The target was a peptidase A2 domain-containing protein from Chloroflexota, possibly a single domain of it.

Target sequence: MFHYDTQVMPPAPVVKTQVINPLTEETSHLPGKLDTGAAMTVIPREIVTALHLEQMGDVLCQGYDGVETPRPLYYVALEVTGYHISMVEVTTSPRRDVLLGRDVLNHFILTLNGKDLTFELQDP

Starting antibody Fv, numbered sequentially along each chain: VH: EVQLVESGPSLVKPSQTLSLTCSVTGDSLSDNAINWIRKFPGNKLEFMGYIHNSGTTFYKPSLKSRISITRDTSKNQYFLQLNSVTAEDTATYYCAREVLYGLLDTIAFAYWGQGTSVTVSS VL: DIQMTQTTSSLSASLGDGITISCRASQDISKYLNWYQQKPDGTVKLLIYYASNLQSGVPSRFSGSGSGTDYSLTISNLEQEDIATYFCQQIKLFPSTFGGGTKLEIK

The predicted pose of the binder on its target:
């Protein structure tokens, strides 16, 4: 059982996340925010440099304003709460945390308890 | 109404460690990082690095061997250390807090301290 | 690192005029560009984020535009309080970098 991050307002489900270069196994540790509204997982730009990630192409991302912008595409492995996900396609943004989208979240039974500010990630 | 105030010595001798404090009051509950920026004589700004609310740090690569950013969460204070300073480190030092504009997935430094002037001289 | 160039280091203009400050990036920054104002007393304010979005509390006479490598800050109906140095910042790549600044003086 995990707790929401109460330093975020409103409080949000945040989990310790490891971002891993699948070729070198270089690893970075940072917070990951769960976001069922996001289709694709996003990592901070600085992780690309820190893990020596190679760009595998581009993806068109549509922002809230409807404008499509090409963003770089990378492969990573992720470790979330002891669960290893070996190949995830990610892009980058100026954000300072990992945004865990449905591409990752759909590997789990996700239970969000907003009343108690707790959540669970289960892979039975 | 986030307020940031930098403090520390105004004069540091070459080869010593520069140590500065950023004190934060009126903090918002949004996810954030504290960033350190310096302005050289001649108005050139340089981003130095940041510490995220989680404690995770990232530094400008050219400074990585000399810089350390830490925090004391109980006092809402953030610390910059820059080792082995030279006259080239003479600058006004700022701490700044970003805002995440989630709909555009971007950040900007919405809150800045007034800055503290540091001279590195014998 | 991405180089940010503000070719005009200082401008002089009259009250009520409009001015445009230019900022050029060494590569595409995809509108990941912010504008800041530093007043003579040292106070720094965010004006524009993501090339064209006005920060809350900033007068509507400020506007931003641009895409790719070329960006502009426009100030219309200049007022005495607009005496300041203006900096652009890219945040497309880490580390973030700033332009050299444009100092505005009012005659």
């Amino acid at each position: 059982m995990f707790h929401y991050d109460t330093q975020v307002m409103p409080p949000a489900p945040v989990v310790k996340t490891q971002v891993i270069n699948p070729l070198t196994e270089e690893t970075s540790h940072l917070p990951g925010k769960l976001d069922t509204g996001a289709a694709m997982t996003v990592i901070p730009r600085e992780i690309v440099t820190a893990l020596h990630l190679e760009q595998m192409g581009d993806v068109l991302c549509q922002g809230y304003d409807g404008v499509e912008t090409p963003r770089p595409l990378y492969y990573v492995a992720l470790e979330v709460t002891g669960y290893h996900i070996s190949m995830v396609e990610v892009t980058t943004s100026p954000r300072r945390d990992v945004l865990l989208g449905r591409d990752v979240l759909n590997h789990f039974i996700l239970t969000l308890n907003g009343k108690d500010l707790t959540f669970e990630l289960q892979d039975p | 109404e986030v307020q940031l105030v930098e403090s520390g010595p105004s004069l540091v001798k070459p080869s010593q460690t520069l140590s500065l404090t950023c004190s934060v009051t009126g903090d918002s509950l949004s996810d954030n990082a504290i960033n350190w920026i310096r302005k050289f004589p001649g108005n050139k700004l340089e981003f130095m690095g940041y510490i995220h609310n989680s404690g995770t740090t990232f530094y400008k690569p050219s400074l990585k061997s000399r810089i350390s950013i830490t925090r004391d969460t109980s006092k809402n204070q953030y610390f910059l250390q820059l080792n082995s300073v030279t006259a080239e480190d003479t600058a006004t030092y700022y701490c700044a807090r970003e805002v995440l504009y989630g709909l555009l997935d971007t950040i900007a430094f919405a809150y800045w301290g007034q800055g503290t002037s540091v001279t590195v001289s014998s | 690192d991405i180089q940010m160039t503000q070719t005009t280091s200082s401008l002089s203009a009259s009250l009520g005029d409009g001015i445009t400050i230019s900022c050029r990036a060494s590569q595409d920054i995809s509108k990941y560009l912010n504008w800041y104002q530093q007043k003579p007393d040292g106070t720094v304010k965010l004006l524009i984020y993501y090339a064209s979005n006005l920060q809350s509390g900033v007068p509507s006479r400020f506007s931003g535009s641009g895409s790719g490598t070329d960006y502009s800050l426009t100030i219309s109906n200049l007022e005495q309080e607009d005496i300041a140095t203006y900096f652009c910042q890219q945040i497309k790549l880490f580390p973030s970098t700033f332009g050299g600044g444009t100092k505005l003086e009012i005659k």

The structures and binding changes here were all computed, and none was observed in an experiment.

The first variant paired heavy-chain F58K with light-chain F94E. Both phenylalanines rested against the target's helical Glu46, and the heavy-chain ring also met Ile47. Predicted binding weakened sharply relative to the starting sequence, and the antibody could not be placed reliably. Losing both rings probably stripped away useful packing, and the new glutamate may have repelled Glu46.

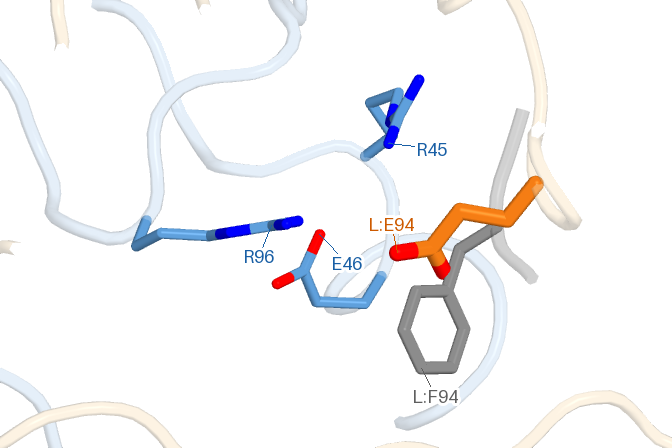
Light-chain F94E near target Arg45, Glu46 and Arg96, with the old side chain gray, the new one orange and target residues blue. Only one of the repeated predictions is pictured each time, with dashes for its possible hydrogen bonds; the text follows the consensus of the predictions, so the two can differ.

Next came heavy-chain L29I, at a leucine grazing target Gln7, and light-chain F94R, again replacing the ring beside Glu46. Computed affinity declined steeply, with no trustworthy pose. Arginine might have paired with Glu46, but the nearby target Arg45 and Arg96 may have repelled it.

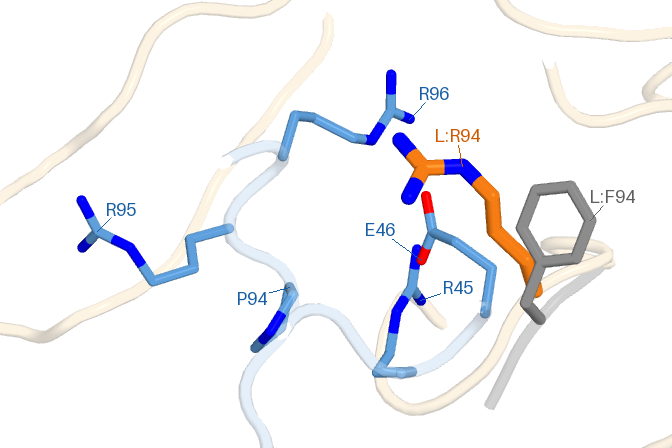
Light-chain F94R, overlaid on the earlier pose, with target Arg45, Glu46 and Arg96.

Heavy-chain L103Y, at a CDR-H3 contact with target Tyr64, was combined with light-chain K92N and F94Y, whose old residues brushed Arg45 and leaned on Glu46, respectively. This variant was predicted to bind better, and it became the parent sequence.

Heavy-chain Tyr103 kept the Tyr64 contact, though heavy-chain Asn53 lost a hydrogen bond to Gln7. Light-chain Asn92 hydrogen-bonded to Arg45, and Tyr94 lay against both Arg45 and Glu46. Keeping a ring while removing a positive charge near Arg45 plausibly helped, but no change was tested alone.

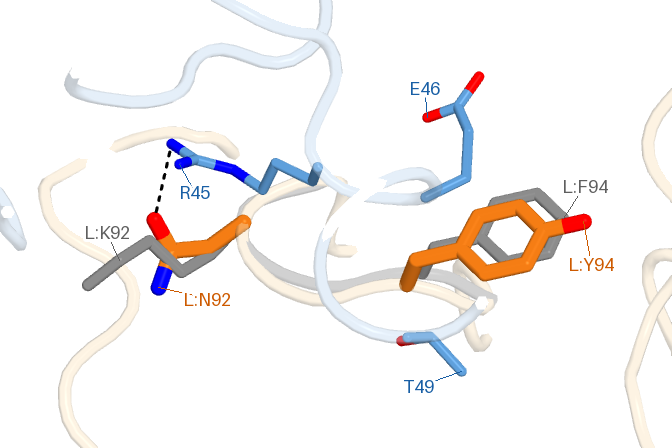
Light-chain F94Y and K92N beside target Arg45, Glu46 and Thr49.

In the heavy chain, S30T altered a backbone hydrogen-bond partner of target Gln7, N53S a faint contact with the same residue, and I107R a side chain resting on Pro94. Modelled binding was much weaker than for the parent sequence, and the pose was uncertain. One suspect was the arginine, which replaced a hydrophobic contact beside the target's positive Arg95 and Arg96.

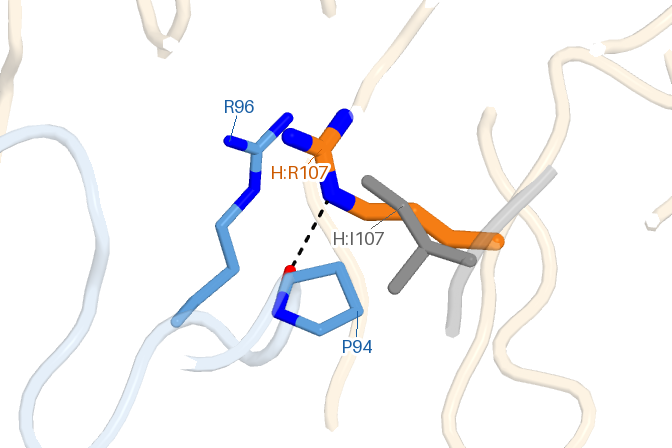
Heavy-chain I107R with target Pro94 and Arg96.

Heavy-chain F58V and E98K were tried with light-chain Y32W. The old residues covered target Glu46 and Ile47, formed a salt bridge with Arg96, and touched Pro94, respectively. Predicted affinity fell far below that of the parent sequence, leaving no dependable structure. Reversing the charge opposite Arg96 was probably costly, though either ring replacement could have contributed.

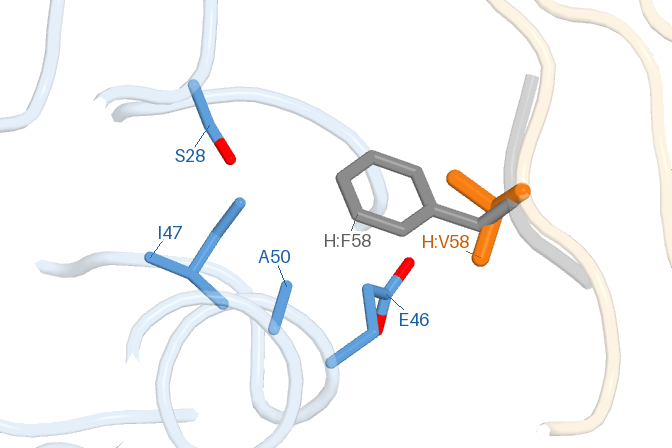
Heavy-chain F58V, overlaid on the earlier pose, near target Glu46, Ile47 and Ala50.

Heavy-chain Y50L removed a tyrosine that hydrogen-bonded to target Glu46 and pressed against it and Arg96, while light-chain Y94R replaced the ring on Arg45 and Glu46. The antibody was expected to bind far worse, and its position was unresolved. Leucine could not supply that hydrogen bond, and Glu46 presumably missed both aromatic neighbors.

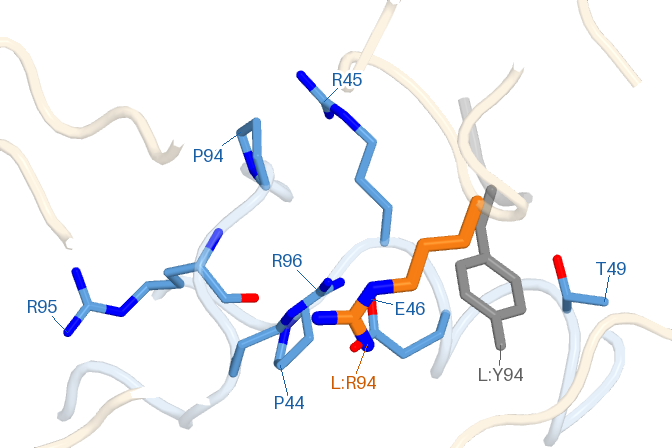
Light-chain Y94R, overlaid on the earlier pose, among target Arg45, Glu46 and Arg96.

Heavy-chain L29N, S30T and L100T changed residues that met target Met9, the Gln7 backbone and Arg95, respectively. Predicted binding weakened relative to the parent sequence. Asn29 and Thr30 only skimmed their partners, and Thr100 made no lasting contact. Heavy-chain Ile107 reached Arg96 as His52 left it. The smaller, polar replacements for leucine probably covered less of the target.

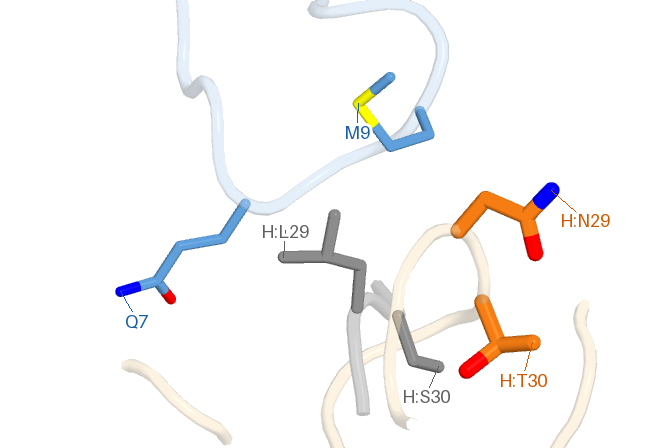
Heavy-chain S30T and L29N with target Gln7 and Met9.

Heavy-chain D105E lengthened an aspartate that formed salt bridges with target Arg71 and Arg95 and hydrogen-bonded to Ser93. It came with light-chain Y94R, at the Arg45 and Glu46 contact. Computed affinity declined heavily, and no convincing pose emerged. Glutamate may have been too long, but arginine at light-chain position 94 had already accompanied similar losses.

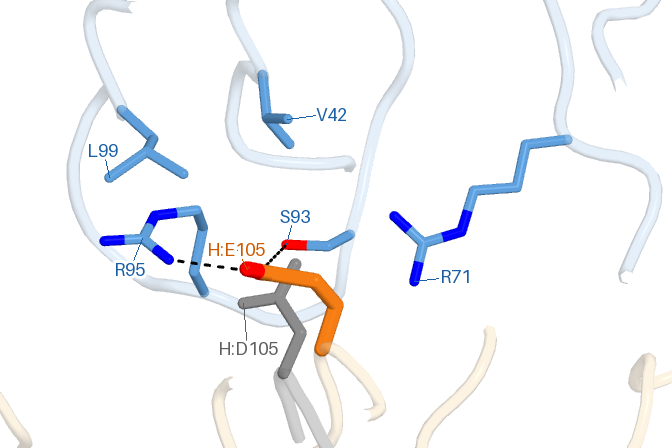
Heavy-chain D105E with target Arg71, Ser93 and Arg95.

Heavy-chain G102E added a side chain where glycine made no stable contact, and light-chain L93N replaced a leucine just reaching target Arg45. The variant was predicted to bind better and took over as the parent sequence. Glu102 formed a salt bridge with target Lys33, while light-chain Asn93 remained peripheral. The added charge pair seemed the likelier explanation, although the changes were not separated.

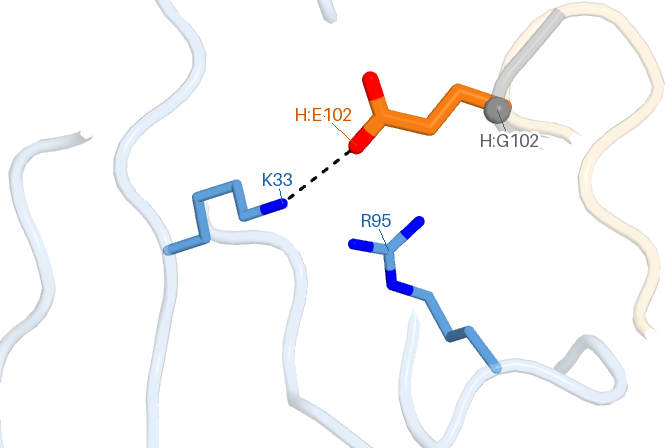
Heavy-chain G102E near target Lys33 and Arg95.

Heavy-chain S30E, Y50I and T106S followed. Ser30 now hydrogen-bonded to the target's Gln7 and Val8 backbone, Tyr50 engaged Glu46 and Arg96, and Thr106 grazed Pro94. Modelled binding was weaker than for the parent sequence.

Glu30 drifted out of contact, Ile50 kept only Arg96, and Ser106 stayed marginal. Heavy-chain His52 gained hydrogen bonds to Glu46 and the Arg96 backbone, while Asn35 lost its bond to Arg96. The rearrangement apparently did not make up for the serine and tyrosine.

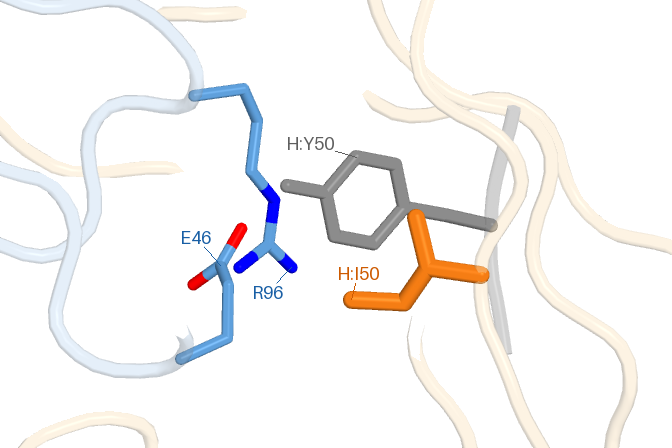
Heavy-chain Y50I with target Glu46 and Arg96.

Heavy-chain H52I and E98V replaced two partners of target Arg96, including its salt bridge, and T56Y enlarged a residue hovering near His29, Leu30 and Pro31. Predicted affinity dropped steeply. Ile52 met Pro31 and Tyr56 settled against His29 and Leu30, but Val98 hardly reached Arg96, and light-chain Tyr94 slipped off Arg45. Extra packing probably could not compensate for leaving Arg96 without its acidic partner.

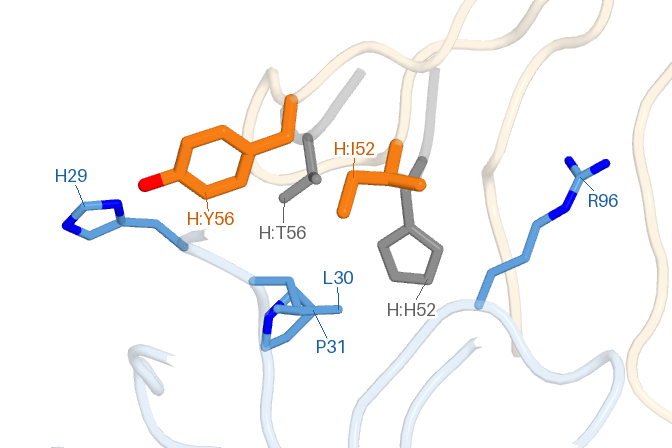
Heavy-chain T56Y and H52I beside target His29, Leu30, Pro31 and Arg96.

Heavy-chain D31S removed an aspartate that touched target Val8 and paired with Lys33, albeit near the like-charged Asp97. Alongside came heavy-chain S54N, at Pro31, and light-chain Y94L, at Arg45 and Glu46. This combination was expected to bind much worse.

Ser31 disengaged, Asn54 only brushed Pro31, and light-chain Leu94 retained just Glu46. Heavy-chain Tyr50 and Phe58 stopped packing against Glu46, and Asn35 lost its hydrogen bond to Arg96. The light-chain ring may have been supporting this whole cluster.

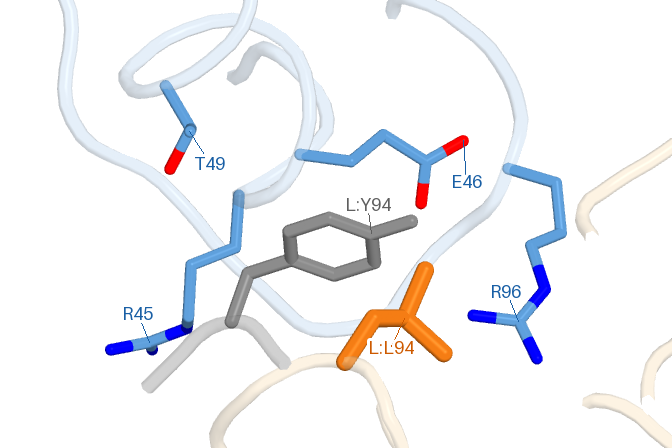
Light-chain Y94L with target Arg45, Glu46 and Arg96.

Heavy-chain D105N neutralized the partner of target Arg71, Ser93 and Arg95, while light-chain Y94R again replaced the ring on Arg45 and Glu46. Predicted binding weakened greatly, and the complex could not be modelled with confidence. Asparagine cannot form salt bridges, but the accompanying arginine again obscured how much that mattered.

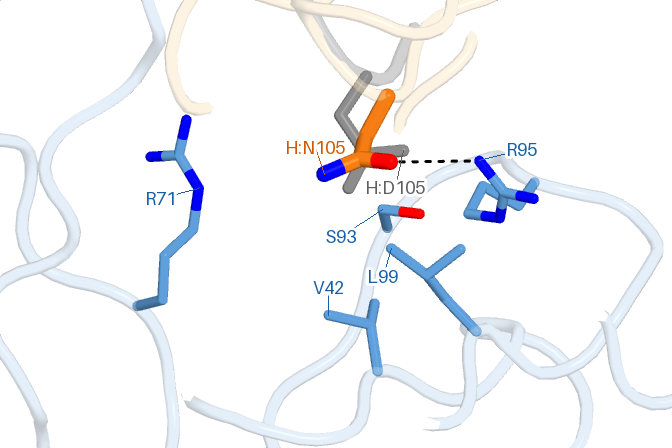
Heavy-chain D105N with target Arg71, Ser93 and Arg95.

Heavy-chain L29I and L104T altered glancing contacts with target Gln7 and Arg71, and S30D replaced the serine bonded to Gln7 and Val8. Computed affinity declined from the parent sequence.

None of the new residues held a contact. Heavy-chain Asp31 and His52 picked up interactions, but Ser54 left Pro31, and Asp105 lost its bonds to Arg71 and Ser93. Like threonine and glutamate, aspartate seemed unable to reproduce serine's fit at position 30.

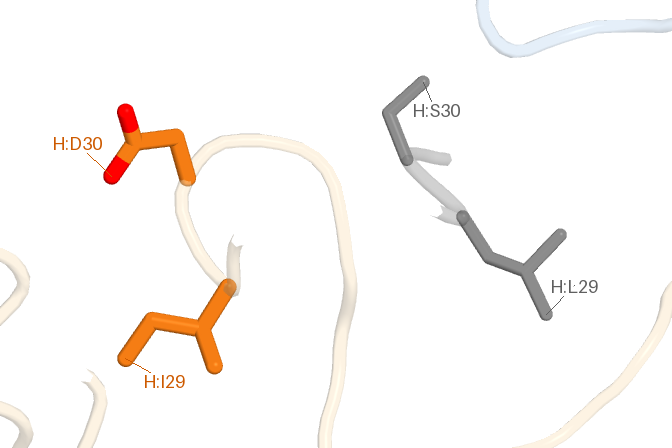
Heavy-chain S30D and L29I, with the old binder overlaid on the new pose and no target residue close enough to draw.

Heavy-chain S28T, at a site with no stable contact, joined D31N, at the partner of target Val8 and Lys33, and Y103L, opposite Tyr64. The variant was predicted to bind about as well, and the parent sequence was kept. Thr28 stayed clear, and Leu103 still met Tyr64, suggesting that a ring was optional there. Asn31 gave up the Lys33 salt bridge, perhaps offset by less repulsion from Asp97.

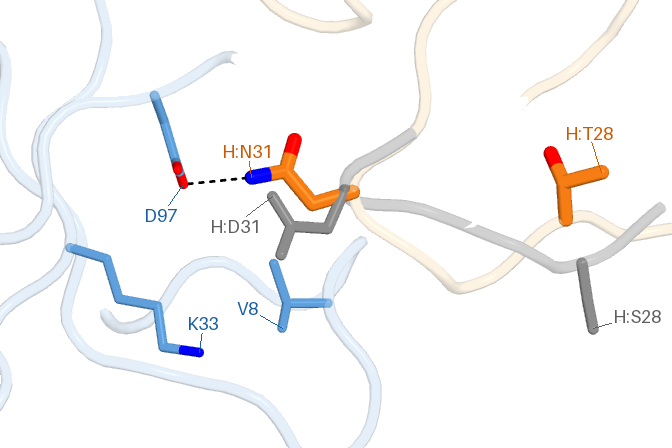
Heavy-chain D31N and S28T near target Val8, Lys33 and Asp97.

Light-chain Y50T and N93Y changed residues that lightly touched target Thr69 and Arg45, respectively. Modelled binding was essentially unchanged, so the parent sequence stayed. Thr50 lost contact and Tyr93 remained at the fringe of Arg45, suggesting that neither position contributed much.

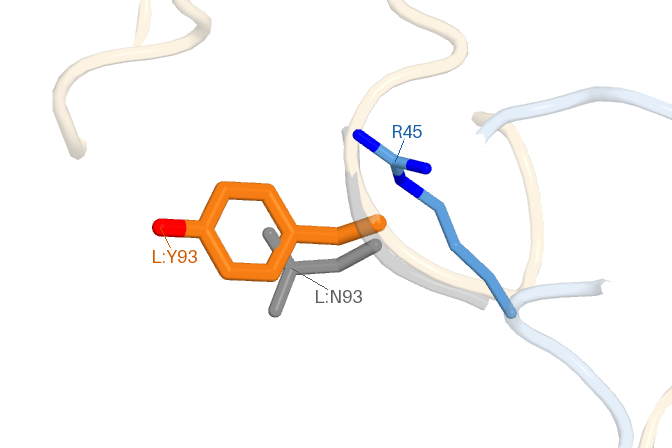
Light-chain N93Y beside target Arg45.

The best design overall carried heavy-chain G102E and L103Y with light-chain K92N, L93N and F94Y. It was predicted to bind better than the start, with a confidently modelled interface.

Final sequence: VH: EVQLVESGPSLVKPSQTLSLTCSVTGDSLSDNAINWIRKFPGNKLEFMGYIHNSGTTFYKPSLKSRISITRDTSKNQYFLQLNSVTAEDTATYYCAREVLYEYLDTIAFAYWGQGTSVTVSS VL: DIQMTQTTSSLSASLGDGITISCRASQDISKYLNWYQQKPDGTVKLLIYYASNLQSGVPSRFSGSGSGTDYSLTISNLEQEDIATYFCQQINNYPSTFGGGTKLEIK

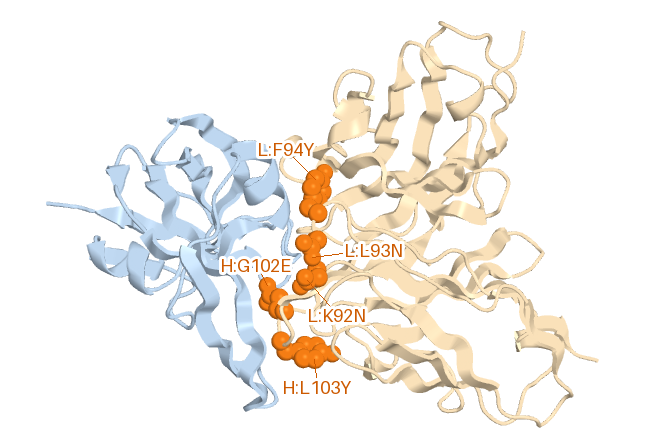
The final complex, with the target pale blue, the binder pale orange and side chains that differ from the start as orange spheres.

For this target, the predictions favored acidic side chains facing its positive residues: heavy-chain Glu98 at Arg96, Asp105 at Arg71 and Arg95, and Glu102 at Lys33. Around the target's Arg45, Glu46 and Ile47, they favored aromatic rings at heavy-chain 50 and 58 and light-chain 94, with a neutral hydrogen-bonding residue at light-chain 92. They also favored keeping heavy-chain Ser30 against Gln7, Leu100 against Arg95 and Ile107 against Pro94. Heavy-chain 28 and 103 and light-chain 50 and 93 appeared more forgiving.

Because changes always came in groups, these preferences remained inferences. The predictions argued most strongly against removing the rings around Glu46, leaving Arg96 without an acid, and bringing positive charge to this arginine-rich surface, especially at light-chain position 94.